Engineer: The target is a CHY-type domain-containing protein from Dikarya, possibly just one domain of it: MSEAQTPTTADQAISPASPTAPAEEVAVVHGLEVTRLTQCAHWHSDRDIIAIRHKCCGRYYACISCHEALAQHEPAVWPRNERDAKAILCGNCRGELSIDEYLSCGSTCPTCKAAFNPGCANHYDLYFEME

The starting binder is a nanobody: QLQLVESGGGLVQPGGSLRLSCEASGFTFSIVVMYWYRQAPGKQRELVAFITSRDTINYADSVKGRFTISRDNAKNTVYLQMNSLRPEDTAIYYCVTDVQEGDDMNRYWGKGTPVTVSS

Here is the predicted structure of the unmutated complex.
Amino acid sequence: MSEAQTPTTADQAISPASPTAPAEEVAVVHGLEVTRLTQCAHWHSDRDIIAIRHKCCGRYYACISCHEALAQHEPAVWPRNERDAKAILCGNCRGELSIDEYLSCGSTCPTCKAAFNPGCANHYDLYFEME
Amino acid sequence: QLQLVESGGGLVQPGGSLRLSCEASGFTFSIVVMYWYRQAPGKQRELVAFITSRDTINYADSVKGRFTISRDNAKNTVYLQMNSLRPEDTAIYYCVTDVQEGDDMNRYWGKGTPVTVSS
């Protein structure tokens, strides 16, 4: 769709990036040296391909250290009763997962089957109330 | 054993300069992000600057234009050049990094080097 500026007159149709454009097009992922797959300066292996949307600000960050480096507020965790929230982005397919889906996925994207870093389970409590 | 050792702090008059150094050992220095944090008495610690392994740099607004972070991978050392110092820069300055150990990422702090800006 690189309708590069074909200045074809009907440019009105081009600026409709909003109306019918993919509402969930590309989630913006914040962080240090973030790749298209959501790796970052801290986590850059082939399996470091998720980003998490933070309860405190509603923004995706590539990792907790990226959030601390760039955010100017205290972090907050998602409460247990909000696990239906879409808060995990798979960098491989750009699909969003609910917290419940992510916690039960066995470190594998349920949509595209890409492998995630299983070590992220050691850090769930930084993002989600686990109790 | 991982160590971060800061040096270069001291007493300086307003408008003066200091250069802090942090020598690192016990991990692969060239692949990590290095941070400087500071904590003034009675205040929460705050991020001052960071530099990534690819030399991406950021500064807190309060120090932009006055402080410069740099790194020397051959010496496993990160620096903070502090110019035009103000009394509000008085704090203990800490060198910080995140190191991947297996599947975990762990944050390490140096002991800190005190900086006092006072007439």

Numbering runs sequentially along each chain, not by an antibody scheme. How does the binder sit?

Analyst: Structures and binding changes alike are computed predictions, not measurements. The binder's CDR1 meets target Ala41 and His42, while CDR2 gathers around target Leu32 and Glu33. CDR3 covers target His42 and Trp43 and reaches Asn122 and His123. The binder's Arg107 and framework Tyr37 both engage target Glu68.

Engineer: Is binding lost with the binder substitutions Asp55 to Gly and Gln100 to Arg?

Analyst: No, a gain is predicted, and both carry forward. In CDR3, Arg100 keeps glutamine's packing against target Trp43 and adds a salt bridge to target Asp48. Position 55 in CDR2 makes no lasting contact either way, so the charge pair is a plausible cause, though not an isolated one.

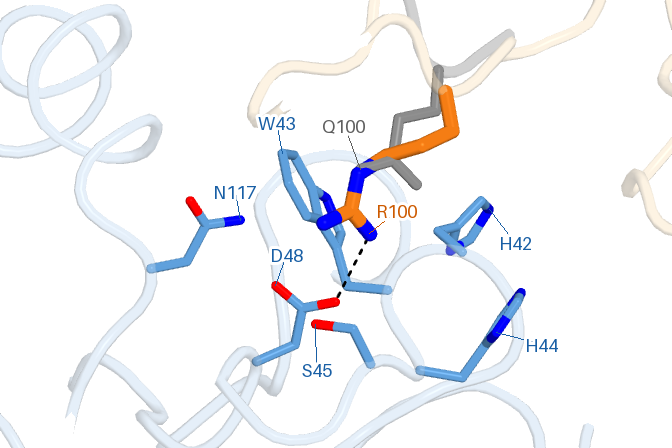
Gln100 to Arg near target Trp43 and Asp48, with the old side chain gray, the new one orange and target residues blue. Only one of the repeated predictions is pictured each time, with dashes for its possible hydrogen bonds; some don't hold up in repeat predictions, and the text doesn't count them.

Engineer: Do Thr56 to His and Met105 to Val undermine what the best design so far does well?

Analyst: No, they are predicted to build on it, and both stay. His56 gives up threonine's hydrogen bond to target Glu33 and only grazes it. In CDR3, the shorter, branched Val105 leaves target His42 but still rests on Trp43. Binder Asp103 gains a salt bridge to target Arg47, which may help offset those losses.

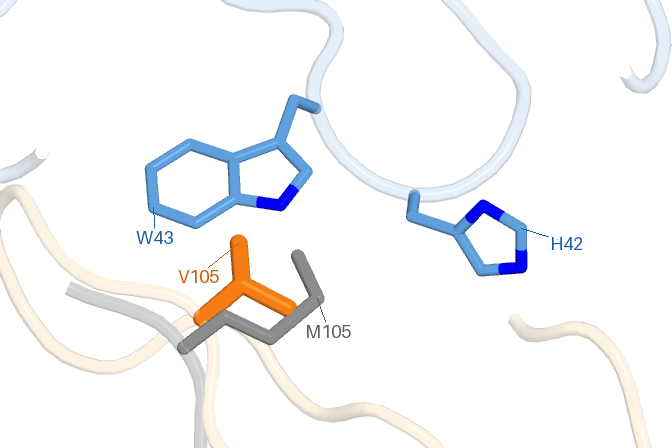
Met105 to Val beside target His42 and Trp43.

Engineer: Explain what Asp98 to Glu and Val105 to Met do to binding.

Analyst: They severely impair predicted binding and are dropped. Glu98 in CDR3 still reaches target His42 and Ser65, but the longer side chain brings its negative charge near target Glu68, suggesting repulsion. Met105 regains target His42, while the salt bridges to target Glu33 and Arg47 disappear.

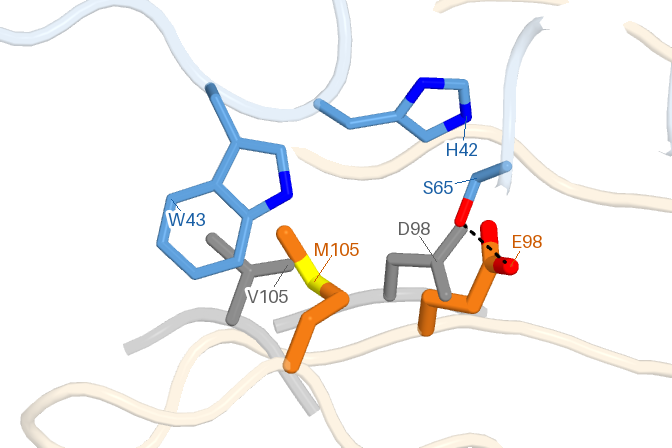
Asp98 to Glu and Val105 to Met among target His42, Trp43 and Ser65.

Engineer: How do Phe50 to Tyr and Asp98 to Glu affect the thermodynamic favorability of binding?

Analyst: It is predicted to fall sharply, so neither is kept. In CDR2, the ring at 50 stays on target Leu32 but trades Ala69 for Leu70. Glu98 hydrogen-bonds to target His42 instead of Ser65, and binder Tyr37 loses target Glu68. Two setbacks now share Glu98, which suggests it fits poorly.

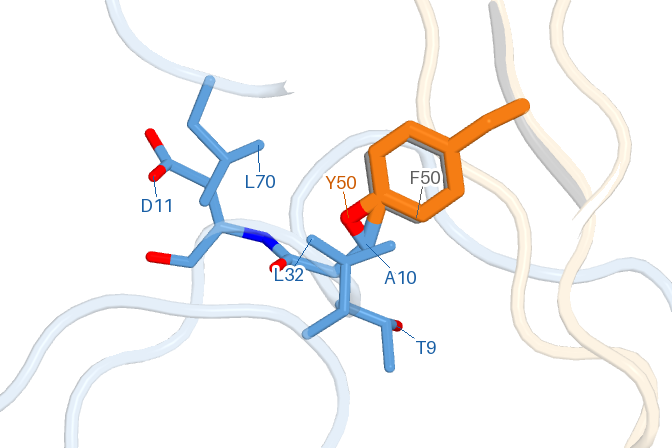
Phe50 to Tyr near target Leu32 and Leu70, with the old binder laid onto the new pose.

Engineer: Briefly: Val32 to Ile with Val105 to Met, and binding?

Analyst: Much weaker in the prediction, so both are discarded. Position 32 in CDR1 has no stable contact before or after. Met105 again adds target His42 to its Trp43 contact, while binder Asp98 stops packing on that histidine and Asp103 loses target Arg47. The longer methionine may disturb its CDR3 neighbors.

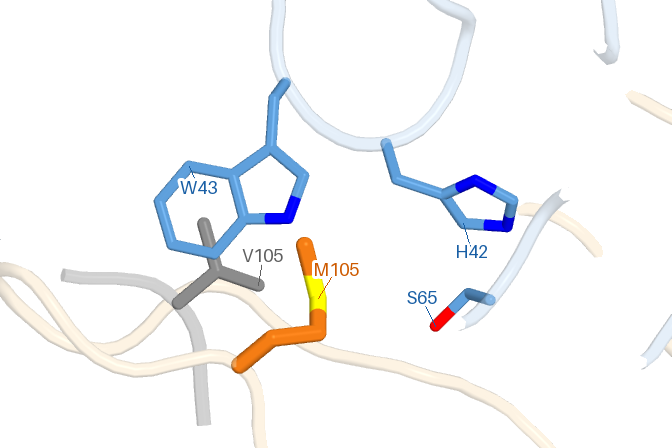
Val105 to Met with target His42, Trp43 and Ser65.

Engineer: Is binding lost with Tyr35 to Lys and Val105 to Leu?

Analyst: Yes, predicted binding declines steeply, and the pair is set aside. The binder adopts a different pose. Tyr35 in CDR1 hydrogen-bonds to target His42, whereas Lys35 pairs with target Asp125, and Leu105 extends beyond target Trp43 to Asn122 and His123. These contacts apparently cannot replace the earlier arrangement.

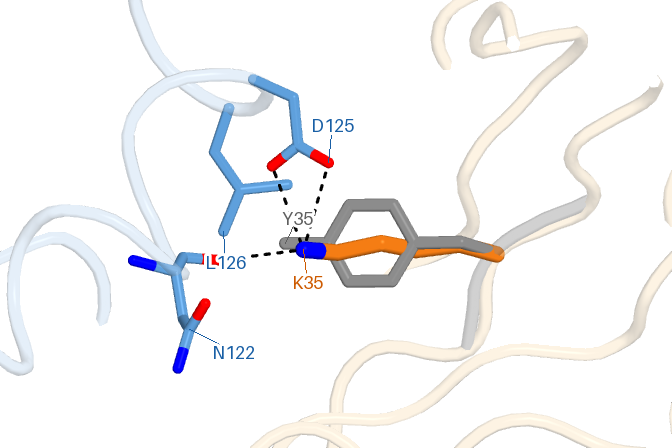
Tyr35 to Lys near target Asn122, Asp125 and Leu126, with the old binder laid onto the new pose.

Engineer: Do Arg100 to Ser and Asp104 to Arg undermine the best design so far?

Analyst: Yes, heavily, according to the prediction, and neither stays. No reliable pose emerges, so only the old contacts offer clues. Serine cannot reproduce Arg100's salt bridge to target Asp48, and arginine reverses the charge where Asp104 hydrogen-bonds to target Asn122 and His123.

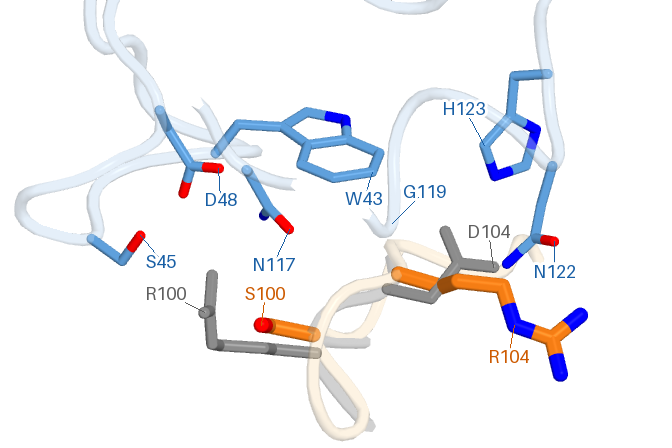
Arg100 to Ser and Asp104 to Arg, laid onto the earlier pose near target Asp48, Asn122 and His123.

Engineer: Explain what Gly55 to Arg and Val105 to Met do.

Analyst: They impair modelled binding and are not retained. Arg55, like glycine, finds no steady partner. Met105 spans target His42 and Trp43 once more, but binder Arg54 loses its salt bridge to target Glu33 and binder Val33 slips off target Leu32, which may account for the decline.

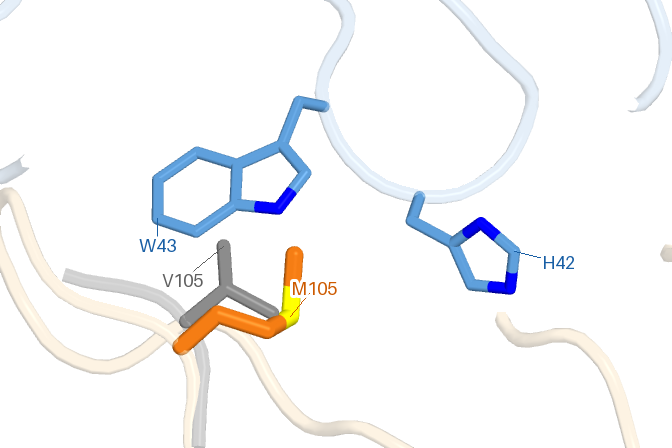
Val105 to Met beside target His42 and Trp43.

Engineer: How does the favorability of binding respond to Asp104 to Arg and Val105 to Ile?

Analyst: It is computed to go far down, so the design stays as it is. The variant cannot be placed with confidence. Isoleucine adds bulk where valine meets target Trp43, and arginine removes the carboxylate facing target Asn122 and His123. Both steps with Arg104 leave the pose uncertain, making it the likelier culprit.

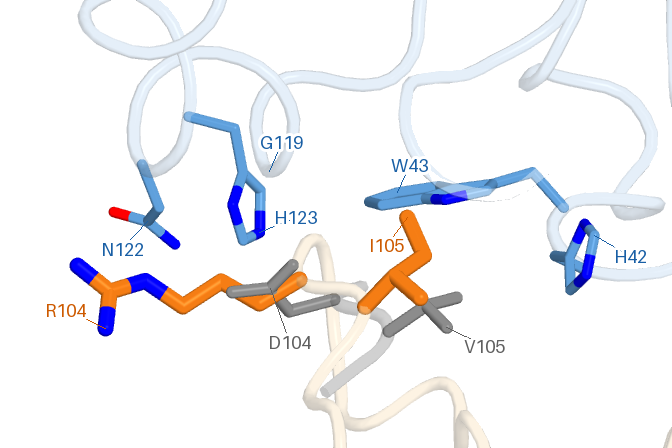
Asp104 to Arg and Val105 to Ile, laid onto the earlier pose near target Trp43, Asn122 and His123.

Engineer: Briefly: Val32 to Ile with Phe50 to Tyr?

Analyst: Predicted binding improves, and both join the best design so far. The pose shifts, and Ile32 packs against target Ala41 and His42, where valine has no steady contact. Tyr50 keeps target Leu32 and releases Ala69. Binder Tyr35 swaps its hydrogen bond for packing on target Leu32 and Ala69, while binder Tyr37 moves from target Glu68 to the Ala69 backbone. Each substitution fares badly in an earlier step, so either they need each other or their earlier partners mask a benefit.

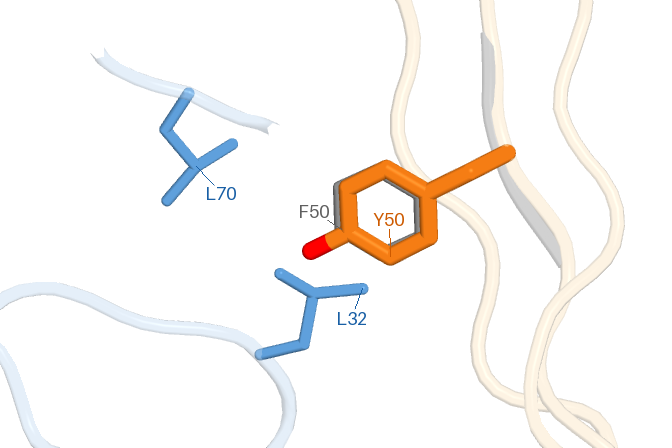
Phe50 to Tyr beside target Leu32 and Leu70, with the old binder laid onto the new pose.

Engineer: Is binding lost with Arg100 to Tyr and Asp103 to Tyr?

Analyst: Yes, a large loss is predicted, and both are dropped. In the shifted pose, Arg100 hydrogen-bonds to the backbone of target His42, and Asp103 just brushes target Trp43. Two bulky rings may not suit this stretch of CDR3, but there is no dependable pose to confirm that.

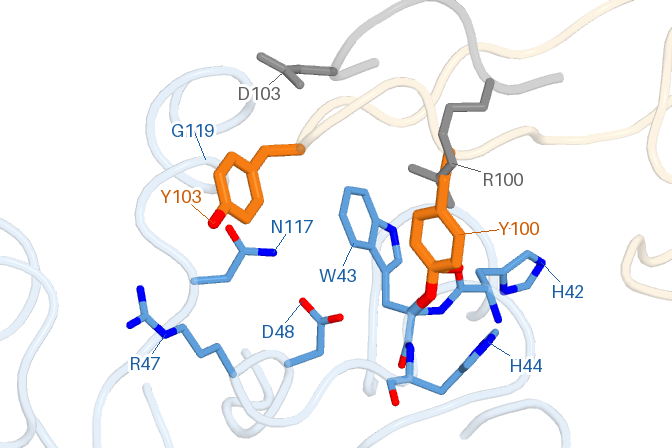
Arg100 to Tyr and Asp103 to Tyr with target His42, Trp43 and Arg47.

Engineer: Do Ile32 to Arg and His56 to Thr undermine the best design so far?

Analyst: Yes, expected binding suffers greatly, so neither is adopted. The new contacts are uncertain. Arginine puts a long, charged chain where isoleucine packs on target Ala41 and His42. Threonine replaces a ring lying against target Glu33, but the starting design accommodates it, so suspicion leans toward the arginine.

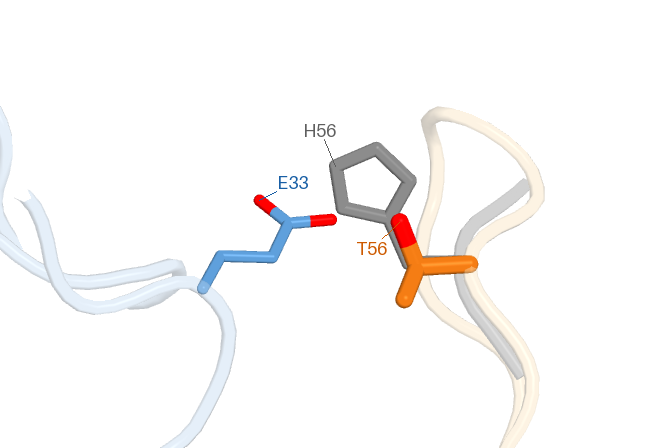
His56 to Thr, laid onto the earlier pose beside target Glu33.

Engineer: Explain what Val33 to Ile and Arg107 to His do to binding.

Analyst: They strongly impair it in the prediction and are left out. In CDR1, Ile33 spreads from target Leu32 onto Ala41 and His42, and binder Ile32 loses both, as if the neighbors compete for space. In CDR3, His107 offers target Glu68 a hydrogen bond in place of arginine's salt bridge and no longer touches target Ala69.

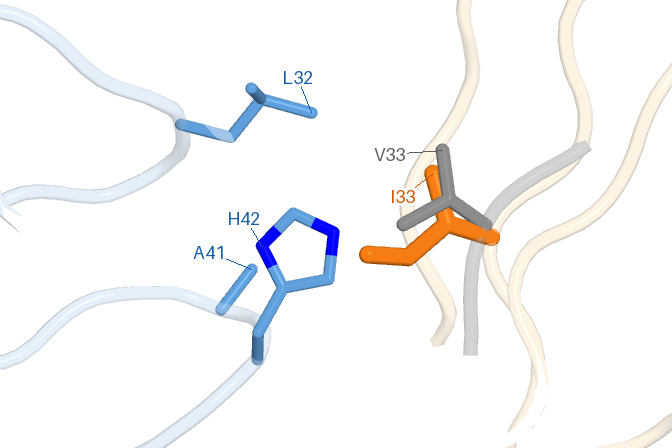
Val33 to Ile near target Leu32, Ala41 and His42, with the old binder laid onto the new pose.

Engineer: How is thermodynamic favorability affected by Tyr50 to Phe and Arg107 to Glu?

Analyst: It drops a long way in the model, and neither carries forward. No trustworthy pose remains. Phenylalanine retains the ring that meets target Leu32, but glutamate reverses the charge that pairs with target Glu68, so repulsion is a reasonable inference.

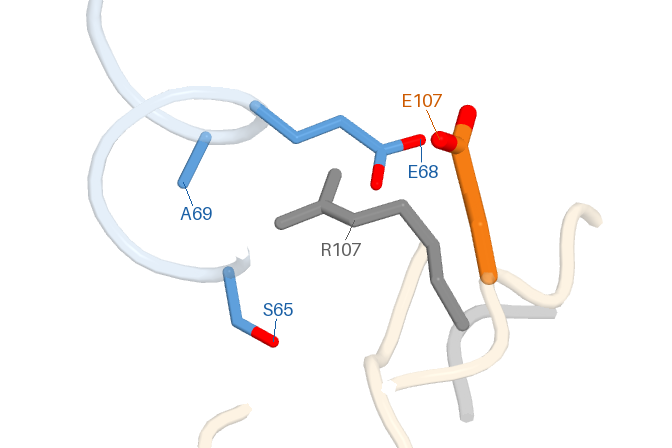
Arg107 to Glu, laid onto the earlier pose near target Ser65, Glu68 and Ala69.

Engineer: Briefly: Val33 to Leu with Val105 to His?

Analyst: Predicted binding is far poorer, and both are rejected. Binder Val33 rests on target Leu32, and Val105 on target His42 and Trp43. Larger replacements may crowd these spots, though the variant's placement is too uncertain to tell.

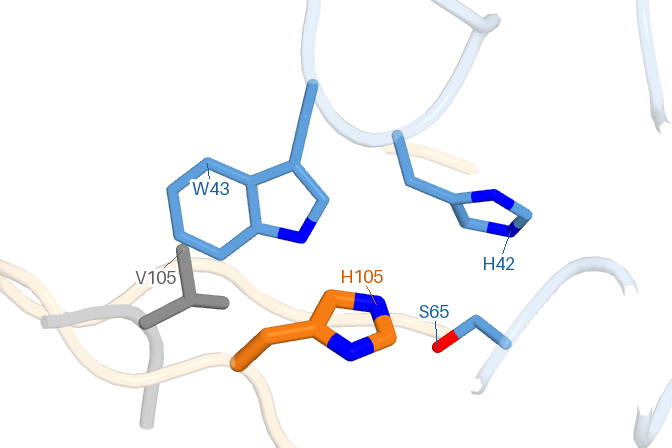
Val105 to His with target His42, Trp43 and Ser65.

Engineer: Which design is best overall?

Analyst: The one with Ile32, Tyr50, Gly55, His56, Arg100 and Val105: QLQLVESGGGLVQPGGSLRLSCEASGFTFSIIVMYWYRQAPGKQRELVAYITSRGHINYADSVKGRFTISRDNAKNTVYLQMNSLRPEDTAIYYCVTDVREGDDVNRYWGKGTPVTVSS

It is predicted to bind far better than the start, with a confidently modelled interface.

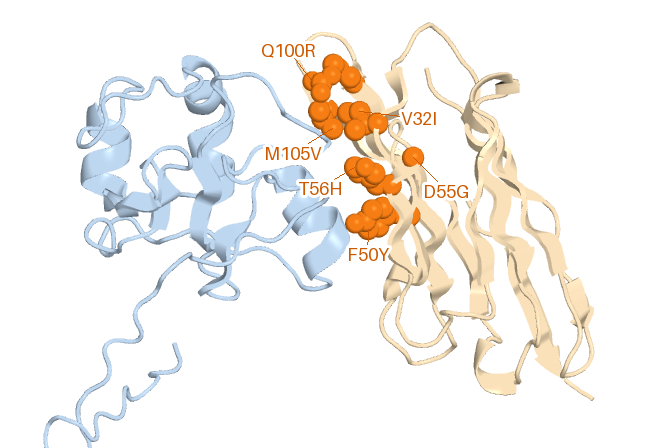
The final complex, with the target pale blue, the binder pale orange and side chains that differ from the start as orange spheres.

Engineer: What does this target want from a binder?

Analyst: The predictions favor compact, branched hydrophobic side chains: binder Ile32 and Val105 around target Ala41, His42 and Trp43, and binder Val33 on target Leu32. Binder tyrosines 35, 37 and 50 together cover target Leu32 and Ala69. Target His42 takes hydrogen bonds from the binder's short Asp98 and long Arg100. Two target acids suit arginine: Glu68 pairs with binder Arg107, and Glu33 with binder Arg54, supported by Thr52 and His56.

They disfavor larger side chains at binder positions 33, 98 and 105, positive charge at 32, 35 and 104, and losing arginine at 100 or 107. Since every step pairs two substitutions, each of these preferences remains an inference.